# Minibinder design against a bacterial MPN domain-containing protein

Target sequence: MRITIQKSEFEKIYNYALLQLPDEACGLIAGYDKEDGSREIRKVYLLTNTDHTNEHFSIDPREQLQAVREMRAEGLKPLGNWHSHPETPSRPSEEDKRLANDPNASYLILSLEEKEKPVLNAFHVESVNGDKVVRKEELVIVQEVENG

Starting binder sequence: GLTGAERANLREFYEALVAAGSDWDAIEGVYERFLDRLPEMSAEETDALRGIFMSYVLEQARKASQ

Backbone model:
């Protein structure tokens, strides 16, 4: 699947993840599934990681509810979640795979292994005969169109 | 693992979501009511509650776009 995110929304994730170091940062993503089969991430939500650790994340449940309310008010579809890896590459850990229970959700992982060279990837995760199978999707950071 | 009481609470939650159907105000109201129980919930039960809610919301959003 081709997935797009505007550069301004990517920068929100990156800046927030830097501020949360050494903890994992996390949040939600919303936007649209397009008729051509691509996915457009229109808005990211910067939420609280209640685990306060660099290895795990748990989204605050009340912030999750508020974000879902905001998505509905803005006409945005929930698309999945994102989190950061402060010290490891942008790929799902075994725990990330275990917790990924929706094959239609996009799971974005921002690696800050090299803090000045962030790597953002998008993953889908399926269960096949009890095993988790990860697919890396084509994520494209798109430039904003200047208005005026 | 989840206790029997925690599994029963999560089952009640899922059944309440199904009863809400595609009514978004009802869906959100169900989650809010169950979040009032957070102080009494384990970390594992809280994880399951969040997962059930988000999976249900994503599924309803998929159905709405059919």
């Amino acid at each position: 699947m081709r997935i797009t995110i505007q550069k301004s929304e990517f920068e929100k994730i990156y800046n927030y993840a830097l501020l949360q170091l050494p903890d994992e940062a996390c949040g939600l993503i919303a936007g649209y599934d397009k008729e051509d089969g691509s996915r457009e991430i229109r808005k990211v939500y910067l939420l609280t990681n209640t685990d306060h650790t660099n290895e795990h994340f748990s989204i605050d449940p009340r912030e999750q509810l508020q974000a879902v309310r905001e998505m509905r008010a803005e006409g945005l579809k929930p698309l999945g979640n994102w989190h950061s890896h402060p010290e490891t590459p942008s790929r799902p850990s075994e725990e990330d795979k275990r917790l990924a229970n929706d094959p239609n959700a996009s799971y974005l992982i921002l690696s800050l292994e090299e803090k000045e060279k962030p790597v953002l990837n998008a993953f889908h995760v399926e269960s096949v005969n009890g095993d988790k199978v990860v697919r890396k999707e084509e994520l494209v950071i798109v430039q904003e169109v200047e208005n005026g | 693992g989840l206790t029997g009481a925690e599994r029963a609470n999560l089952r009640e939650f899922y059944e309440a979501l199904v009863a809400a159907g595609s009514d978004w105000d009802a869906i959100e109201g169900v989650y809010e009511r169950f979040l009032d129980r957070l102080p009494e919930m384990s970390a594992e039960e809280t994880d399951a509650l969040r997962g059930i809610f988000m999976s249900y919301v994503l599924e309803q959003a998929r159905k709405a776009s059919q």

All structures, and all verdicts on whether a substitution strengthened, weakened or maintained binding, were computed rather than measured.

## Helices 2 and 3 of the binder

The binder with S55R was predicted to underperform the starting design. On binder helix 3, S55 had only grazed target D102, and the much longer arginine merely brushed target N101 and D102. It formed no salt bridge with the aspartate, so the added charge apparently earned little. The starting design remained the incumbent.

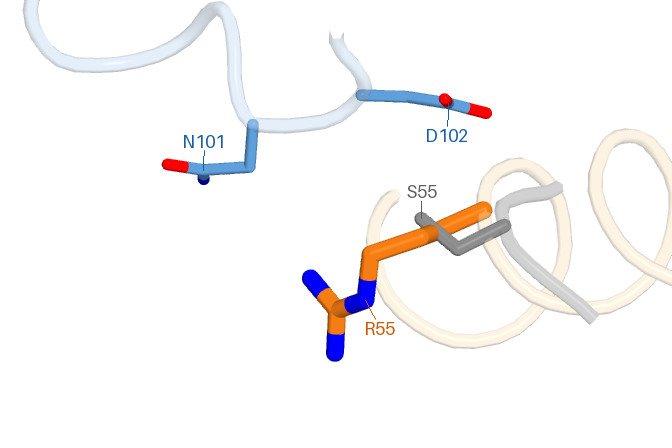
S55R beside target N101 and D102, with the old side chain in gray, the new one in orange and target residues in blue. Throughout, dashed lines are the polar contacts of just the one model drawn; a bond that most other predictions lack is treated as absent in the text.

Of the incumbent and the L35I+V57P variant, the better predicted binder was the incumbent, by a wide margin. Binder L35, on helix 2, had rested against target P61 and R62 and shared a backbone hydrogen bond with R62, while binder V57 had covered target V68. The variant could not be placed reliably on the target. Proline lacks the amide hydrogen that a helix uses for bonding and may have distorted helix 3, but its effect was not separated from that of L35I.

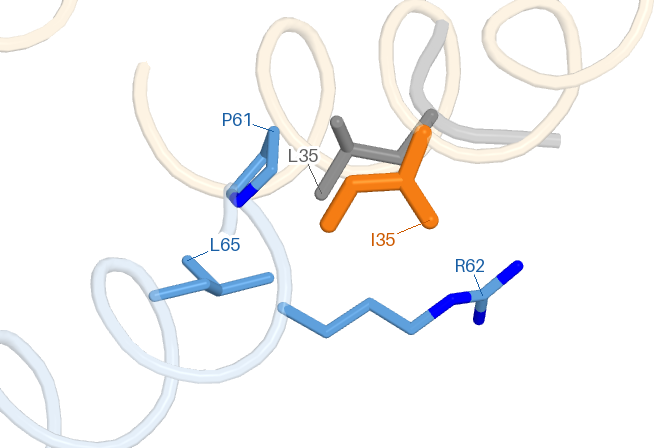
The L35I substitution with target P61, R62 and L65.

Against the target, the D47Q+L58R variant was predicted to perform far better than the incumbent. Binder D47 had scarcely reached target S58, whereas the glutamine settled against target L99. Binder L58 had lain against target P78, L79 and D102, and the arginine kept the proline contact while forming a salt bridge with D102. Its long stem and charged tip plausibly suited a site with both nonpolar and acidic groups, although either substitution could have supplied the gain. Both were carried forward.

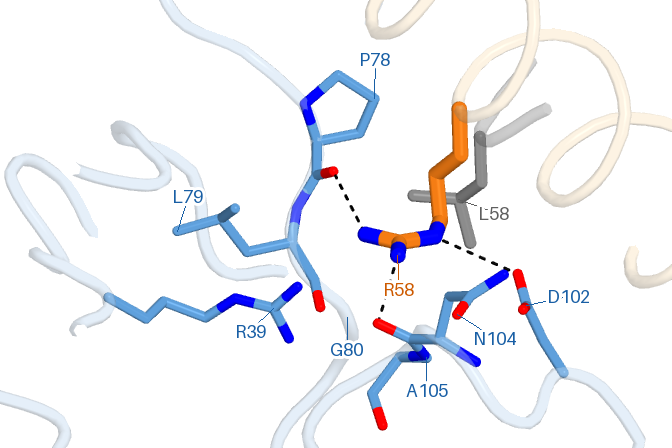
L58R among target R39, P78, L79, G80, D102, N104 and A105.

## Helix 2 and the target helix around P61

The computed affinity of the D36E variant, set against the incumbent, came out about even. Binder D36 had formed a salt bridge with target R62, and the glutamate, one methylene longer, made only glancing contact with it. That pairing therefore seemed to contribute little. The incumbent kept D36.

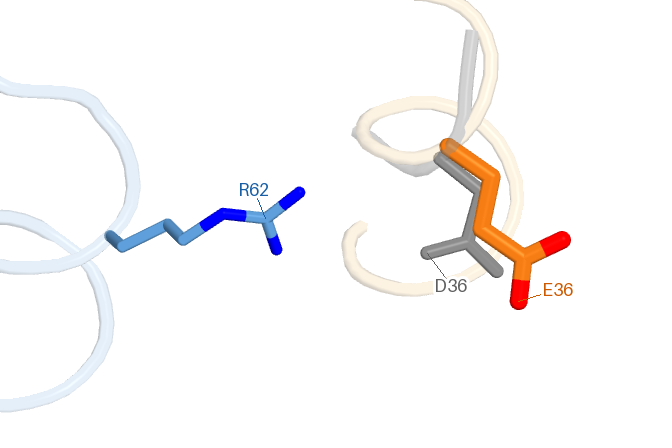
D36E next to target R62.

Honestly, the Y31H+L35E mutant looked like a long step backward in the predictions. Binder Y31 had hydrogen-bonded to target Q64 and leaned on target L65, while binder L35 had covered target P61 and R62. No dependable bound structure emerged for the variant. A smaller, more polar ring and a carboxylate probably made poor partners for the target's proline and leucine, even with an arginine nearby. Neither substitution was kept.

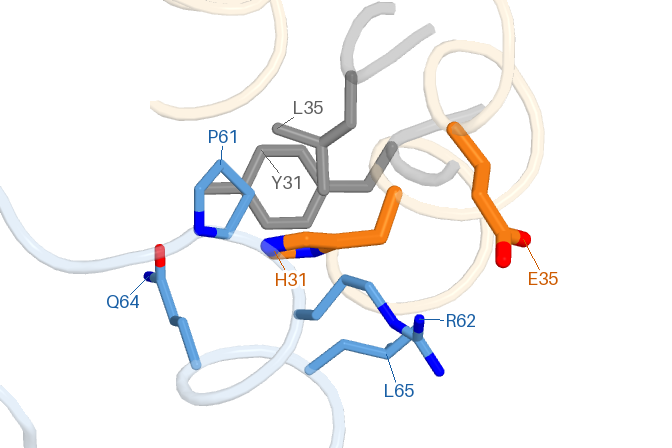
Y31H+L35E with target P61, R62, Q64 and L65.

The binder with L38K was modelled as underperforming the incumbent. Binder L38 had sat against target P61, but the lysine found no lasting contact. Binder L35 also lost its backbone hydrogen bond with target R62, and binder R50 lost both its contact with target P61 and its hydrogen bond to the backbone of target I59. The leucine, which was retained, may have helped seat its neighbors around the proline ring.

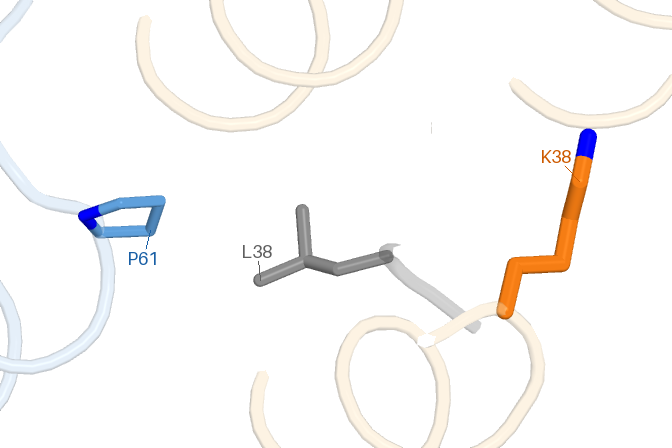
L38K beside target P61.

## Helix 3 and the target's loops and strands

Between the incumbent and the S55R+V57F variant, the incumbent was expected to bind better. In place of the serine's faint contact with target D102, binder R55 hydrogen-bonded to the backbone of target N101. Binder F57 kept the valine's contact with target V68 and also reached target R72 and P78. Elsewhere, binder E28 stopped packing against target R69, binder F53 left target L65, and binder R50 lost its bond to the backbone of target I59. The bulkier side chains may have bought their new contacts by unsettling existing ones, and the pair was dropped.

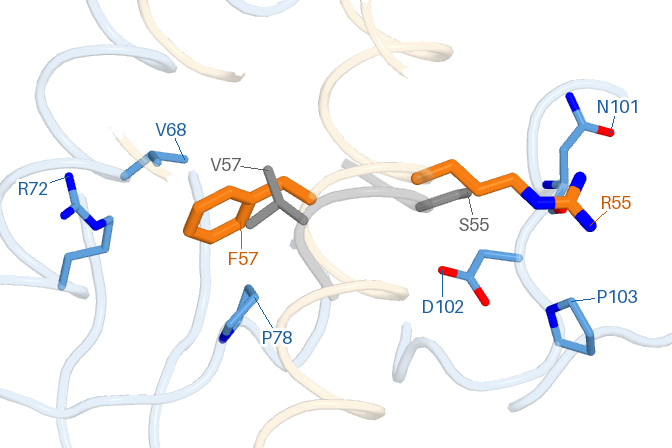
S55R+V57F with target V68, R72, P78, N101, D102 and P103.

Against the target, the R50H+R58K variant was computed to perform far worse than the incumbent. Binder R50 had stretched across target S58, P61 and Q64 and bonded to the backbone of target I59. Binder R58 had touched target P78 and paired with target D102. The variant's placement was too uncertain to show what replaced these contacts. Both new side chains had less reach than arginine, which may have mattered, but the loss could not be assigned to either one. The incumbent stood.

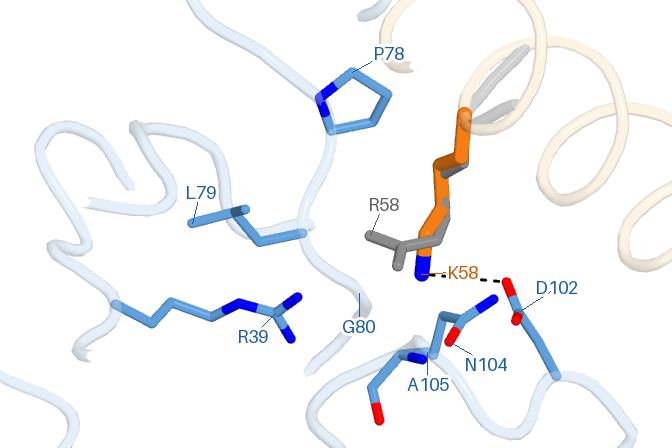
The R58K substitution amid target R39, P78, L79, G80, D102, N104 and A105.

The predicted affinity of the T46D variant came out behind that of the incumbent. Binder T46 had just skimmed target P61, and the aspartate held no stable contact. A salt bridge appeared between binder E44 and target R98, while binder L35 lost its backbone hydrogen bond with target R62. As with L38K, a charge near the target's proline may have been unwelcome. The threonine stayed.

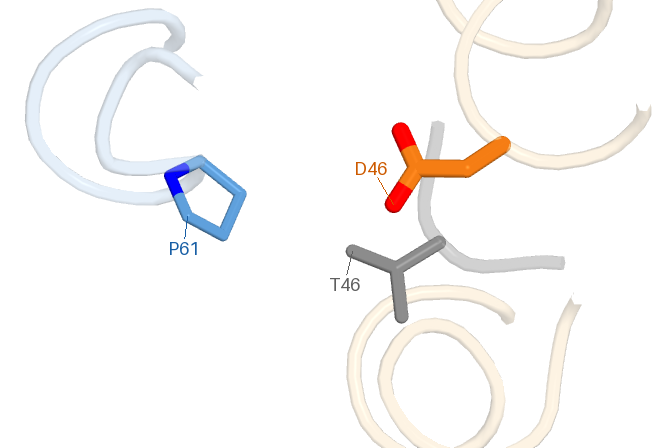
T46D near target P61.

The F53L+R58A mutant looked like a major setback for predicted binding. Binder F53 had pressed against target L65, whereas the leucine only brushed target Q64. The alanine at binder position 58 gave up the salt bridge with target D102 and hardly reached target P78, and binder E28 came away from target L65. Shrinking both side chains together probably left too little of helix 3 engaged, and the variant was set aside.

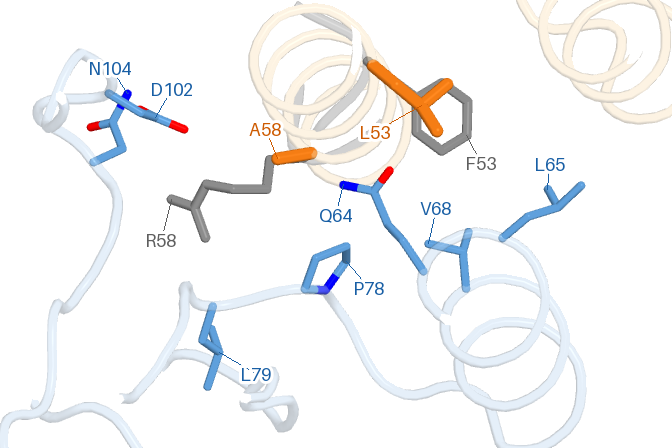
F53L+R58A with target Q64, L65, V68, P78, L79, D102 and N104.

The binder with M54F was predicted to outbind the incumbent. Binder M54 had contacted Q64 and V68 on the target helix. The phenylalanine kept V68 and extended to L28, P78 and G80 in the target's strands, while binder A61 gained a backbone hydrogen bond with target K77. The broad, rigid ring appeared to fill the nonpolar space between helix and strands better than flexible methionine. As the only substitution, M54F could be credited with the gain, and it joined the incumbent.

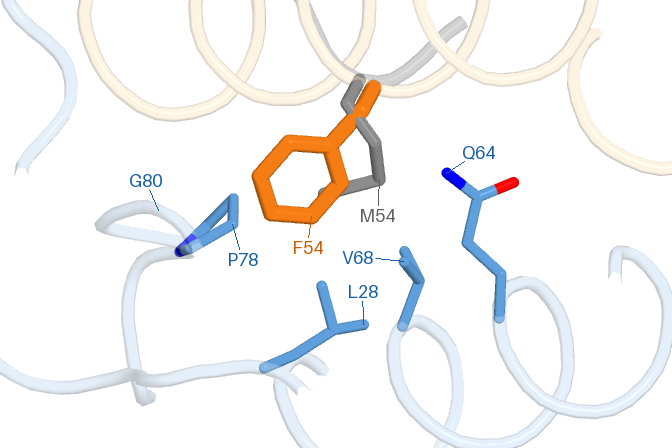
M54F among target L28, Q64, V68, P78 and G80.

Of the new incumbent and the F53Y+R58Q variant, the incumbent was by far the better binder in the models. The tyrosine preserved the contacts of binder F53 with target L65 and V68 and added target Q64, against which binder Y31 no longer packed. Binder R58, despite lying close to the like charge of target R39, had formed a salt bridge with target D102, touched target P78 and A105, and hydrogen-bonded to target N104 and the backbone of P78 and L79. The glutamine retained only the packing and backbone bond at target P78. The thinner network, the added hydroxyl or both may have been responsible, and neither substitution was adopted.

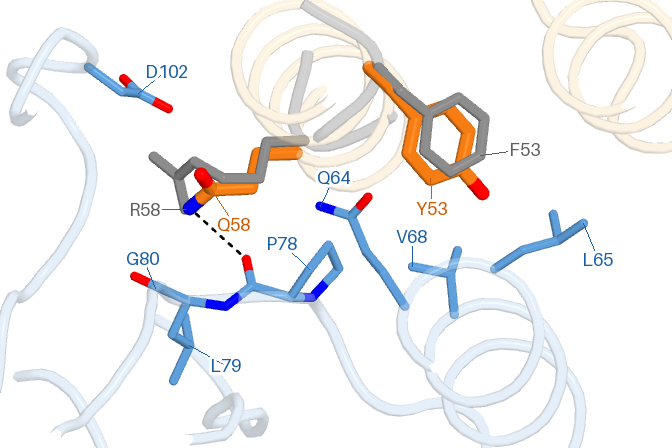
F53Y+R58Q with target Q64, L65, V68, P78, L79, G80 and D102.

Against the target, the Q47I+F53G variant was expected to perform much worse than the incumbent. Binder Q47 had rested on target L99, and binder F53 on target L65 and V68. Modelling gave no trustworthy arrangement for the new complex. Glycine removed the side chain altogether and tends to destabilize helices, which offered one possible explanation, though the isoleucine could also have contributed. The incumbent was unchanged.

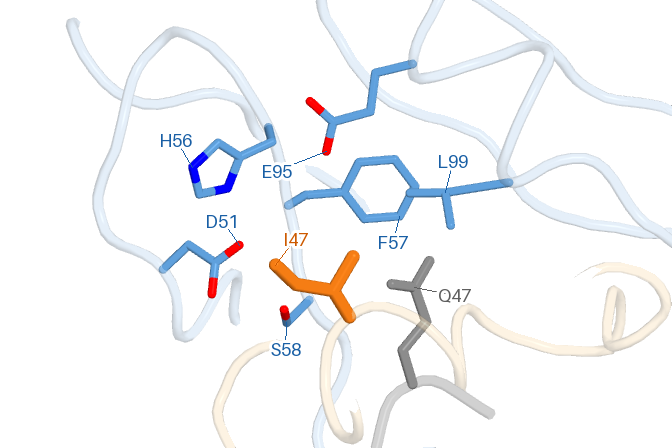
The Q47I substitution with target D51, H56, F57, S58, E95 and L99.

The modelled affinity of the R50T+G51I variant, set against the incumbent, came out ahead. The threonine gave up the contacts of binder R50 with target S58 and I59, but still touched target P61 and kept a backbone hydrogen bond with target Q64. Binder G51 had made no consistent contact, whereas the isoleucine met target L99. Binder T46 now lay against target P61, and binder Q47 hydrogen-bonded to target S58 and the backbone of target F57. These additions apparently outweighed the losses, which also included the packing of binder Y31 against target Q64 and the bond from binder A61 to target K77. Both substitutions were carried forward, with their separate shares unknown.

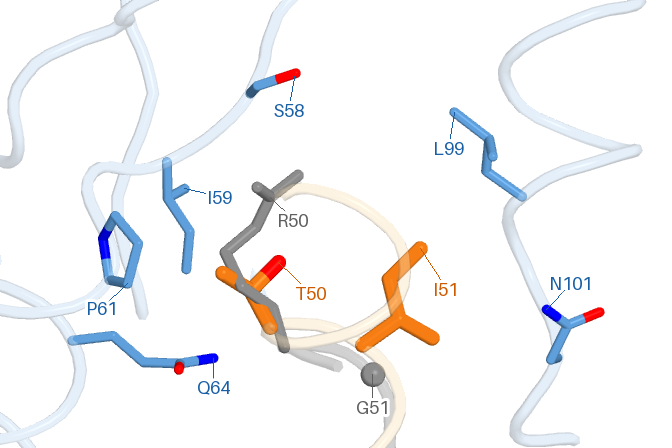
R50T+G51I with target S58, I59, P61, Q64, L99 and N101.

Honestly, the F53I mutant looked like a wash for predicted binding. Binder F53 had touched target L65, and the isoleucine had no regular partner on the target. Contacts shifted around it: binder W24 reached target L65, while binder Y31 and F34 engaged target P61. In exchange, binder E32 left target L65, binder V57 left target V68, and binder D36 lost its salt bridge with target R62. The gains and losses may have cancelled, suggesting that the ring was dispensable in this background. The incumbent kept F53.

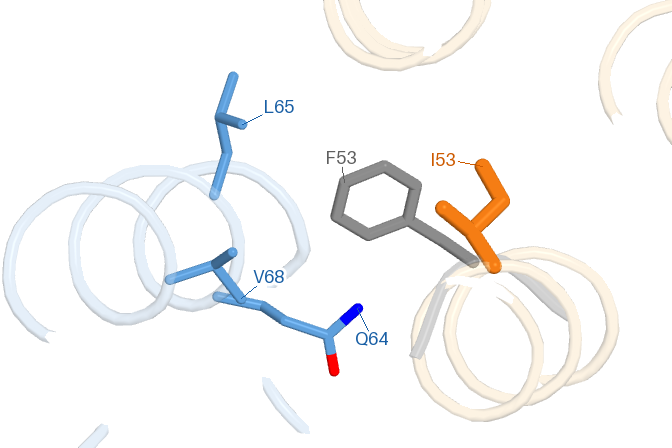
F53I beside target Q64, L65 and V68.

The binder with R58I was predicted to roughly match the incumbent. The isoleucine touched only target P78, giving up the arginine's salt bridge with target D102, its packing against target L79 and A105, and its hydrogen bonds to the target backbone. Binder D25 and E28 gained salt bridges with target R72, and binder F53 moved from target L65 to V68. Those bridges, along with relief from repulsion by target R39, may have compensated. Arginine was thus not essential here, and the earlier paired losses could not simply be blamed on its removal. The incumbent kept R58.

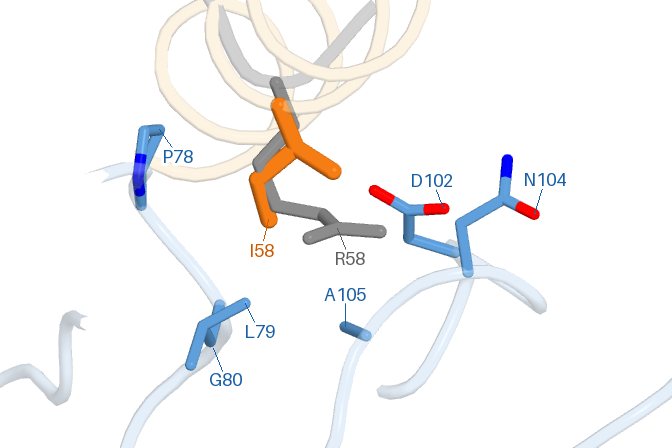
R58I with target P78, L79, G80, D102, N104 and A105.

## The interface as a whole

The best design carried D47Q+R50T+G51I+M54F+L58R. It was predicted to bind far better than the starting design, and its interface was modelled with confidence.

Final binder sequence: GLTGAERANLREFYEALVAAGSDWDAIEGVYERFLDRLPEMSAEETQALTIIFFSYVREQARKASQ

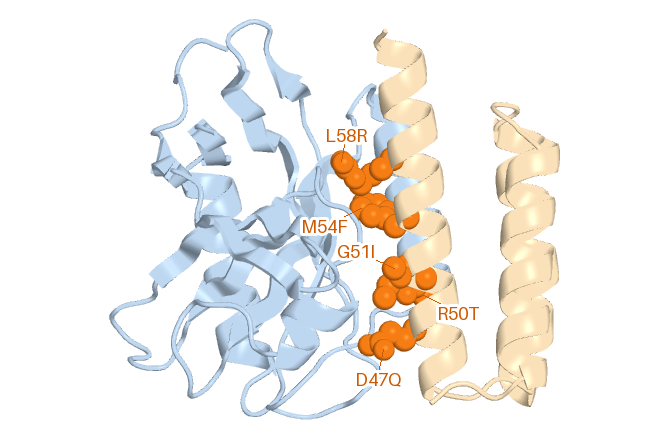
The whole final complex, with the target in pale blue, the binder in pale orange and the side chains that differ from the start as orange spheres.

The predictions favored a binder that covered the target's nonpolar surface with helices 2 and 3. On helix 2, that meant keeping leucines at binder positions 35 and 38 against target P61, and a tyrosine at 31 against target Q64 and L65. Binder W24 lay on target R72, and binder E28 and E32 paired with target R69, though those positions were never varied. Either acidic residue served at binder position 36.

On helix 3, the clearest preference was for phenylalanine over methionine at binder position 54, among target L28, V68, M71, P78 and G80. The predictions also favored a compact T50 together with a hydrophobic I51, facing target P61 and L99, and a polar Q47 together with R58, reaching the target loops around S58 and D102. Binder positions 53 and 58 each accepted isoleucine singly in the final background, although changing both at once to other residues had been very costly in earlier ones.

The predictions disfavored lysine at binder position 38 and aspartate at 46, both near target P61, as well as arginine at 55. Variants that put proline or glycine into helix 3, made positions 31 and 35 more polar together, or combined H50 with K58 lost any reliable placement on the target.